# Minibinder substitutions against an Arthrobacter DUF559 domain-containing protein

Target, a DUF559 domain-containing protein from unclassified Arthrobacter (possibly a single domain): MAVINFASDLSGSAGESISRAKMFQFGFPAPVLQQPFVLRDRRKAKVDFWFEEQRVVGEFEGKGKYLRADGGAGLSIQQRVMKEKAREDQIRAQGVGFVRWEWDEMMNRQQFIHLLRRAGLPRK

Starting minibinder: SKEELERRLARLIDDFEEELERFMEEFEEAKRTGKLEEVARRFDRLVARFERRSRYLMRRIEQ

All structures and binding effects were computed, not measured.

## p.Val47Ile + p.Ile61Val

This mutant scored below the starting design, which remained the baseline. On binder helix 2, Val47 had grazed target Ser13, Ala14 and Ser17, while Ile61 had rested against target Phe24. The mutant could not be placed reliably, leaving it unclear why adding one methyl group and removing another hurt.

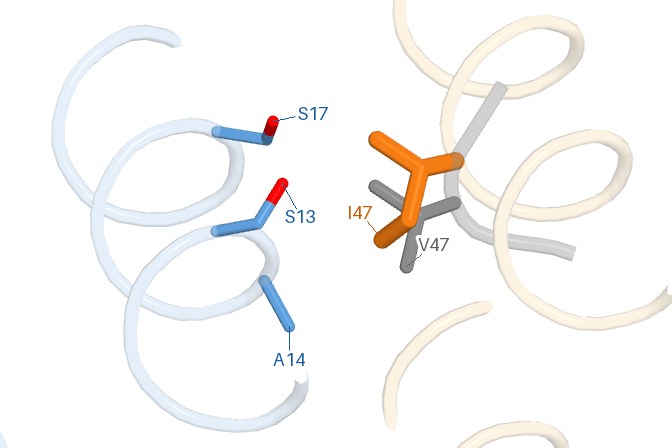
Binder p.Val47Ile beside target Ser13, Ala14 and Ser17, with the old side chain gray, the new one orange and the target residues blue. Dashes in these pictures mark polar contacts in a single prediction; the text counts only contacts that most of the models share.

## p.Phe16Tyr + p.Phe43Ile + p.Ile61Trp + p.Glu62Leu

Predicted binding was weaker. Binder Tyr16 and Trp61 still met target Ile18 and Phe24, respectively, but Leu62 only brushed Phe24, which Glu62 had leaned on. Binder Ile43 kept target Leu10 while losing Phe6 and Ala14. Thinner hydrophobic coverage may have contributed.

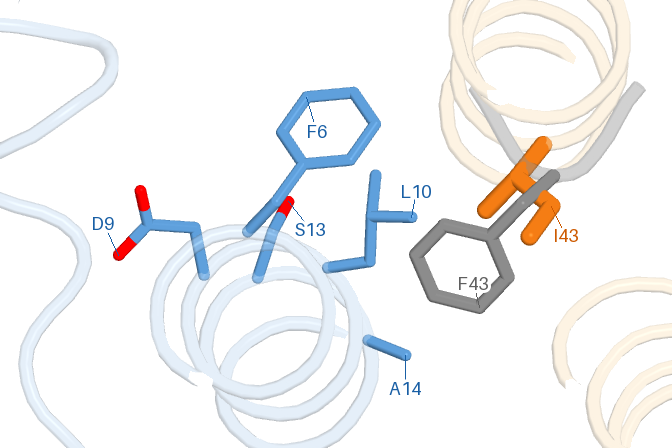
Binder p.Phe43Ile with target Phe6, Leu10 and Ala14.

## p.Phe16Asn + p.Leu20Asp + p.Leu36Met + p.Phe50Ala

The calculation strongly disfavored this mutant and gave no dependable pose. Binder Phe16, Leu20 and Phe50 had converged on target Ile18, with Leu20 also reaching Trp103, while binder Leu36 had covered target Val3. Shrinking the ring at 50 and putting polar groups against a nonpolar surface probably undermined the interface.

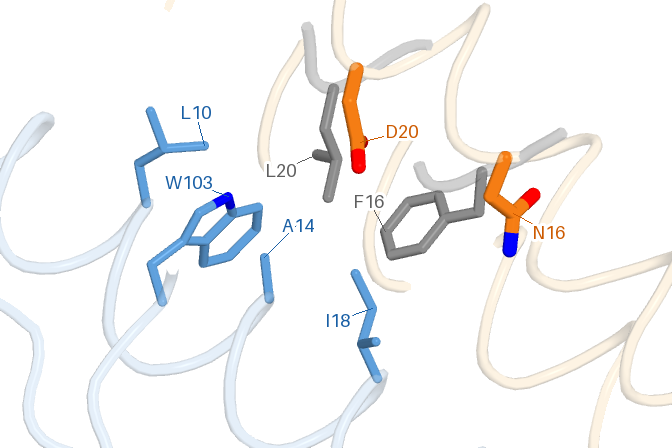
Binder p.Leu20Asp and p.Phe16Asn, laid onto the baseline pose, with target Ala14, Ile18 and Trp103.

## p.Ile13Gln + p.Phe16Trp + p.Glu17Val + p.Phe43Ile

This was a much poorer predicted binder, with an uncertain placement. On helix 1, binder Ile13 had nestled against target Ala21, Lys22 and Gln25, and binder Glu17 had formed a salt bridge with that lysine. Valine cannot pair charges this way, though the accompanying changes, including those to two interface phenylalanines, could also have mattered.

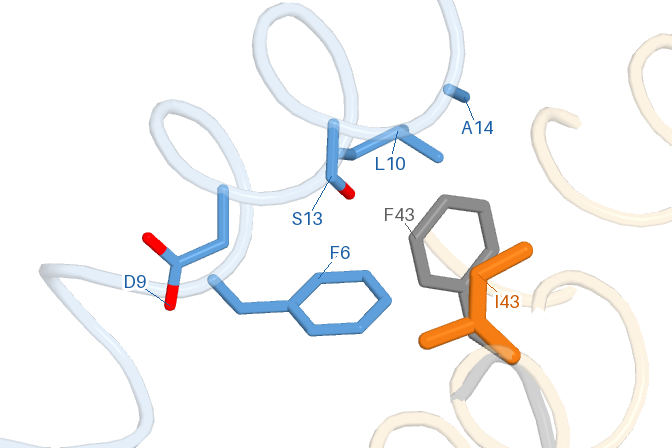
Binder p.Phe43Ile, overlaid on the baseline pose, near target Phe6, Leu10 and Ala14.

## p.Arg55Glu + p.Met58Ala

The pair underperformed in silico, even though binder Glu55 turned a like-charge approach to target Arg20 into a salt bridge. Binder Ala58 still touched target Phe24 but offered less surface than methionine, and binder Phe43 lost target Phe6. Reduced packing may have outweighed the charge pairing.

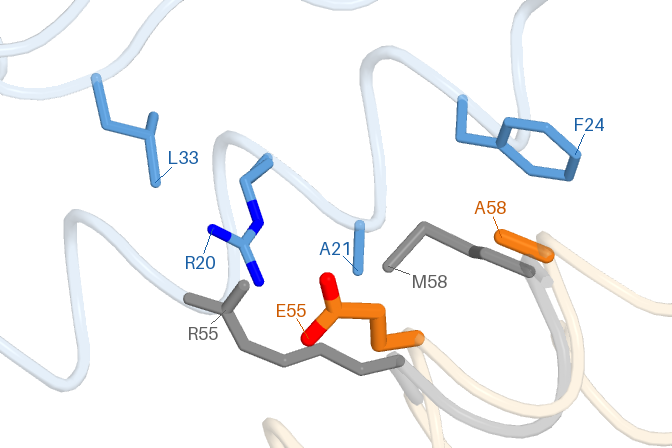
Binder p.Met58Ala and p.Arg55Glu with target Arg20 and Phe24.

## p.Ile61Val + p.Glu62Tyr

Predicted binding was far weaker, and no trustworthy pose emerged. Both original residues, near the end of binder helix 2, had lain against target Phe24. A shorter side chain beside a bulkier one may have fitted that ring poorly.

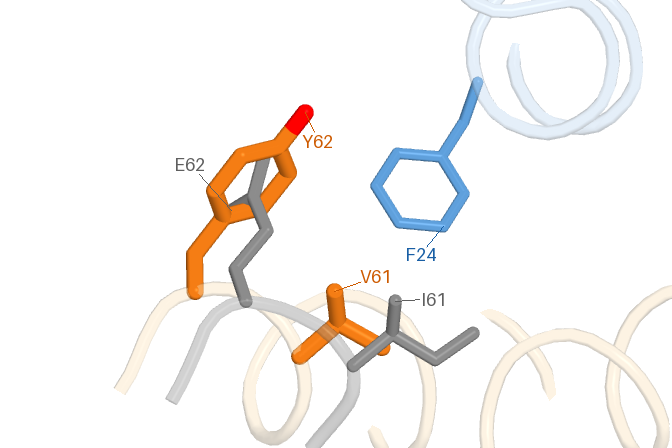
Binder p.Glu62Tyr and p.Ile61Val beside target Phe24.

## p.Leu9Tyr + p.Ala40Glu

This mutant scored far below the baseline and could not be positioned with confidence. Binder Leu9 had contacted target Phe24, and binder Ala40 had sat against target Phe6. Tyrosine may have crowded the first ring, while glutamate would have brought a charge to the second.

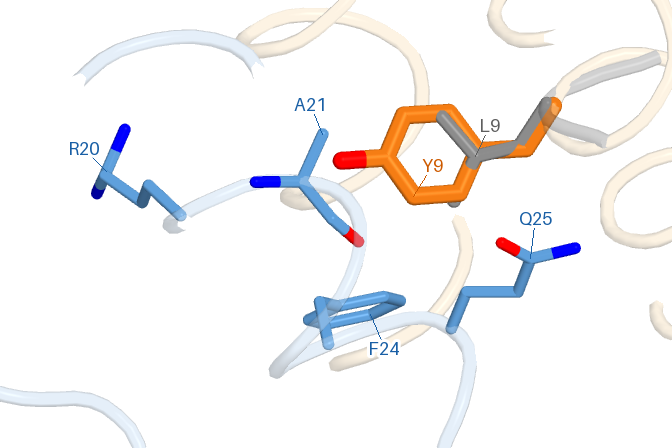
Binder p.Leu9Tyr, superposed on the baseline pose, near target Phe24 and Gln25.

## p.Leu9Ser + p.Leu20Phe + p.Ser54Leu

The mutant underperformed badly in silico, leaving its binding geometry unresolved. Serine removed the hydrophobic side chain that binder Leu9 had offered target Phe24. Binder Leu20 had fitted among target Ala14, Ile18 and Trp103, and binder Ser54 had skimmed target Ala21, so larger replacements may have lacked room.

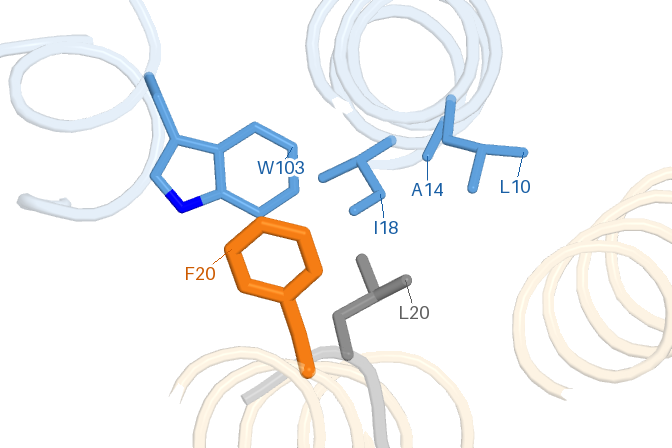
Binder p.Leu20Phe among target Ala14, Ile18 and Trp103.

## p.Ala40Met + p.Glu51Val + p.Ser54Met + p.Met58Gln

These helix 2 substitutions were heavily disfavored by the calculation, with no reliable complex. Valine could not make binder Glu51's hydrogen bond to target Ser17, and binder Gln58 was a more polar partner for target Phe24. The new methionines added bulk near target Phe6 and Ala21. Any of these could have contributed.

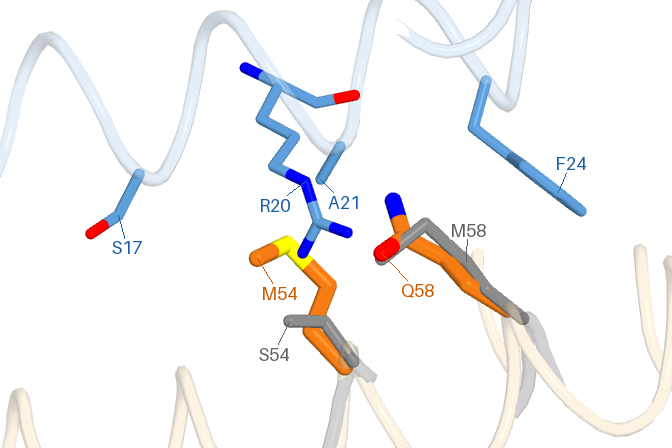
Binder p.Met58Gln and p.Ser54Met, placed on the baseline pose, with target Arg20, Ala21 and Phe24.

## p.Phe27Met + p.Asp44Leu + p.Leu46Ala

This mutant outperformed the starting design in silico and became the baseline. Binder Asp44 had made no lasting target contact, whereas Leu44 packed against target Leu10, a plausible hydrophobic gain. Binder Met27 kept target Ala7 but gave up Phe6, and binder position 46 stayed off the interface. Elsewhere, binder Arg55 settled against target Arg20, and binder Phe43 lost target Phe6.

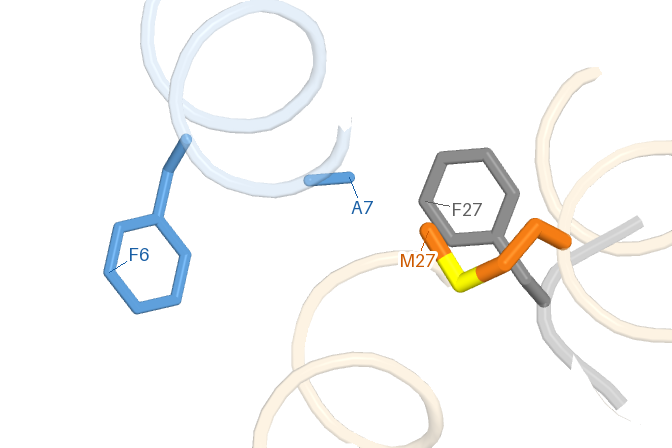
Binder p.Phe27Met with target Phe6 and Ala7.

## p.Glu37Leu + p.Phe43Leu

Predicted binding was stronger, and both substitutions were carried forward. Binder Leu37, like the glutamate before it, only grazed target Val3. Binder Leu43 retained target Leu10 but no longer reached Ser11 or Ala14. These contacts did not explain the improvement.

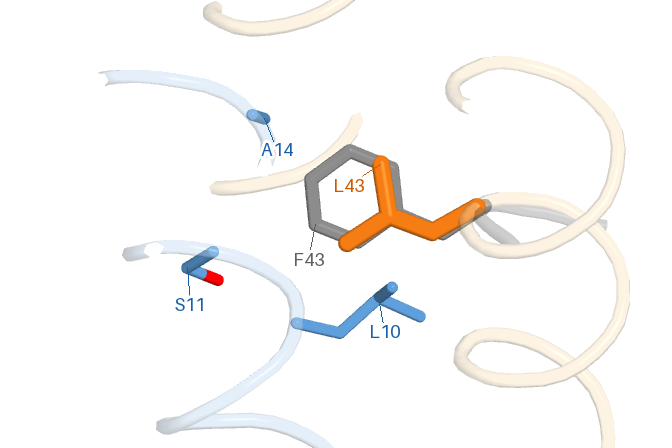
Binder p.Phe43Leu with target Leu10, Ser11 and Ala14.

## p.Ala10Ser + p.Leu36Trp

The calculation disfavored this pair. Binder Ser10 hydrogen-bonded to target Gln25, which alanine had merely brushed. Binder Trp36 kept target Val3 but traded Ile4 and Ala7 for Phe6, suggesting that leucine suited this aliphatic patch better than a broad ring.

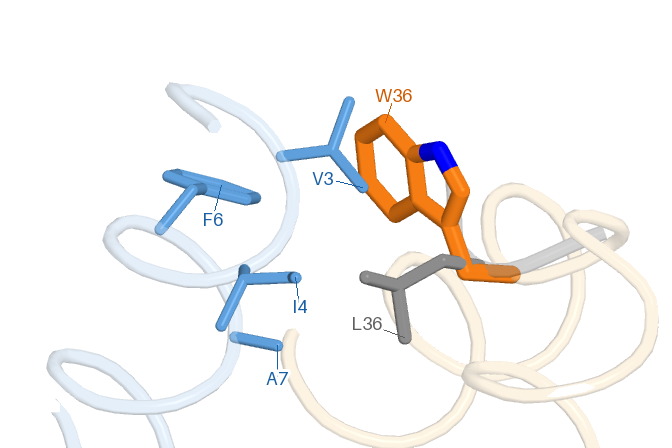
Binder p.Leu36Trp with target Val3, Ile4, Phe6 and Ala7.

## p.Phe16Leu + p.Leu37Ala + p.Arg55Glu

This mutant was a poorer predicted binder. Binder Leu16 held target Ile18 but lost Ala14, Ala37 fell short of target Val3, and binder Glu17 slipped off Ile18. Binder Glu55 gave up the packing on target Arg20 and this time formed no salt bridge. The accumulated losses probably outweighed any relief of charge repulsion.

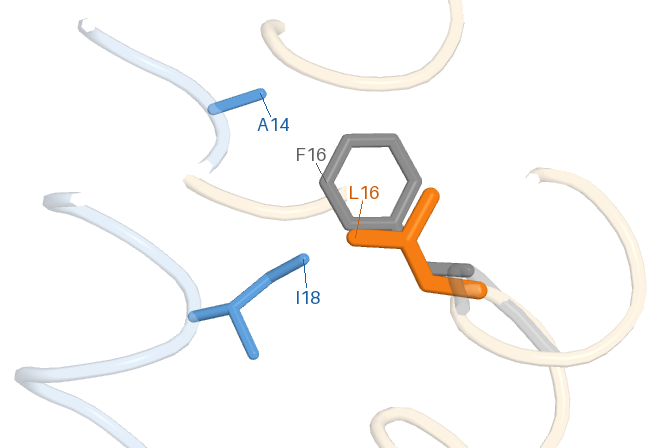
Binder p.Phe16Leu beside target Ala14 and Ile18.

## p.Ile13Trp + p.Arg55Tyr

Predicted binding was much weaker, and the pose was uncertain. Tryptophan may have been too large for binder Ile13's niche among target Ala21, Lys22 and Gln25. Removing binder Arg55's positive charge near target Arg20 did not rescue the mutant.

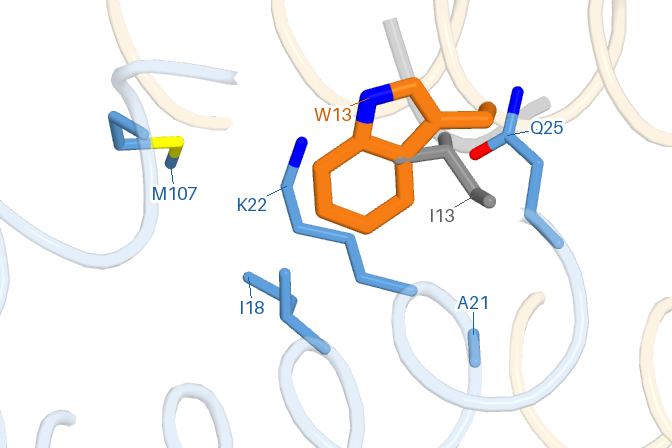
Binder p.Ile13Trp with target Ala21, Lys22 and Gln25.

## p.Leu9Lys + p.Leu43Tyr

The mutant scored far below the baseline, without a credible placement. The binder leucines had covered target Phe24 and Leu10, respectively. A charged amine and a phenolic hydroxyl were probably poor matches for those nonpolar partners.

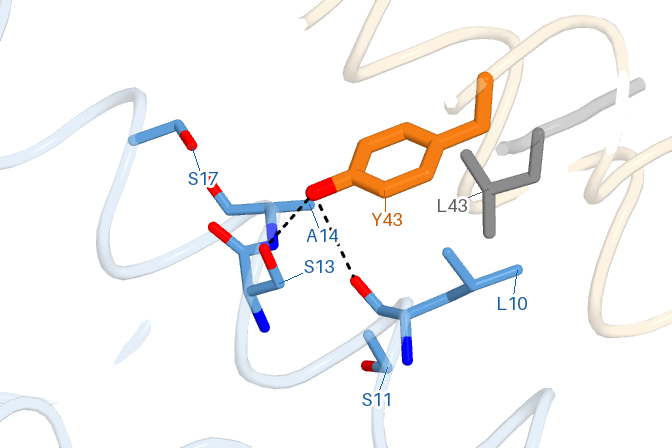
Binder p.Leu43Tyr near target Leu10, Ser11 and Ala14.

## p.Leu12Ala + p.Leu20Ala + p.Met24Leu + p.Val47Lys

This mutant was a better predicted binder and replaced the baseline. Binder Ala20 kept target Trp103 while releasing Ala14, and binder position 24 shifted from target Ser11 to Trp103. Binder Lys47 lay along target Ser13 as well as Ala14, whereas binder position 12 remained outside the interface.

Binder Glu21 gained target Met107, and binder Met27 reached the target loop residues Tyr66 and Leu67, although binder Glu51 stopped packing on target Ser17. The smaller residue at 20 may have let helix 1 settle into these new contacts, but no substitution was tested alone.

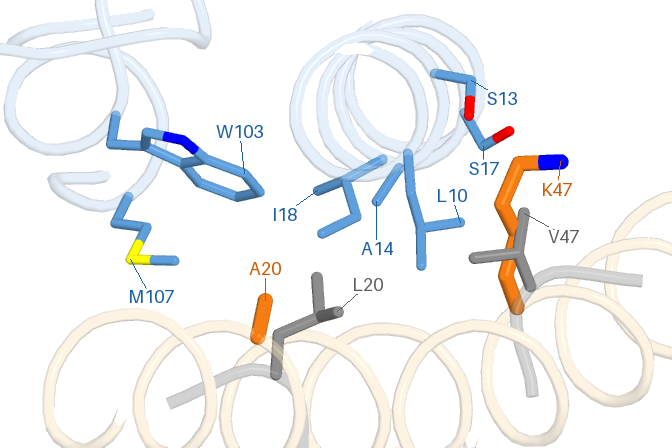
Binder p.Val47Lys and p.Leu20Ala with target Ser13, Ala14, Ile18 and Trp103.

## Final design

The best design overall had a confidently modelled interface and scored far above the start. It carried p.Leu12Ala + p.Leu20Ala + p.Met24Leu + p.Phe27Met + p.Glu37Leu + p.Phe43Leu + p.Asp44Leu + p.Leu46Ala + p.Val47Lys.

Final sequence: SKEELERRLARAIDDFEEEAERFLEEMEEAKRTGKLLEVARRLLRAKARFERRSRYLMRRIEQ

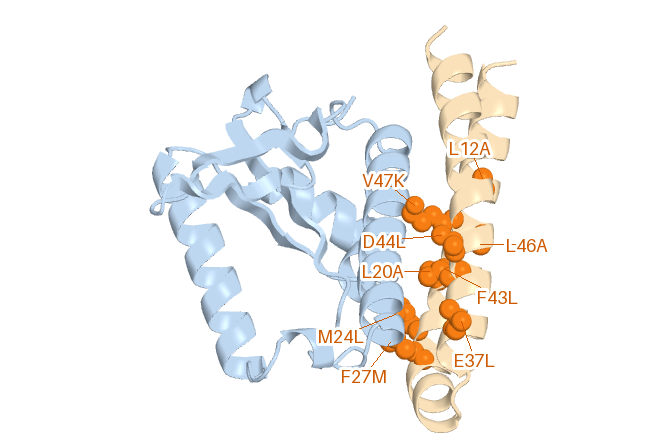
The final complex, with the target pale blue, the binder pale orange and side chains that differ from the start as orange spheres.

## What the predictions favored

The predictions favored mostly hydrophobic coverage of the target's N-terminal helical surface. Binder Leu36, Leu37, Ala40, Leu43 and Leu44 supplied aliphatic partners for target Val3, Ile4, Phe6, Ala7 and Leu10. Binder Phe16 and Phe50 laid aromatic rings against target Ile18, and Ile13 fitted beside target Ala21. Binder Leu9, Met58, Ile61 and Glu62 surrounded target Phe24.

The best design also had a small residue at binder position 20 and leucine at 24 against target Trp103, flexible Met27 at the target's Tyr66 loop, and long Lys47 over target Ser13 and Ala14. It retained the salt bridge from binder Glu17 to target Lys22 and the hydrogen bond from binder Glu51 to target Ser17.

Disfavored mutants suggested avoiding polar or charged groups at binder positions 9, 20, 40 and 43, and large rings at 9, 13, 20 and 36. New polar bonds to target Arg20 or Gln25 did not rescue mutants that disturbed packing. Because substitutions always came in groups, these preferences remained inferences.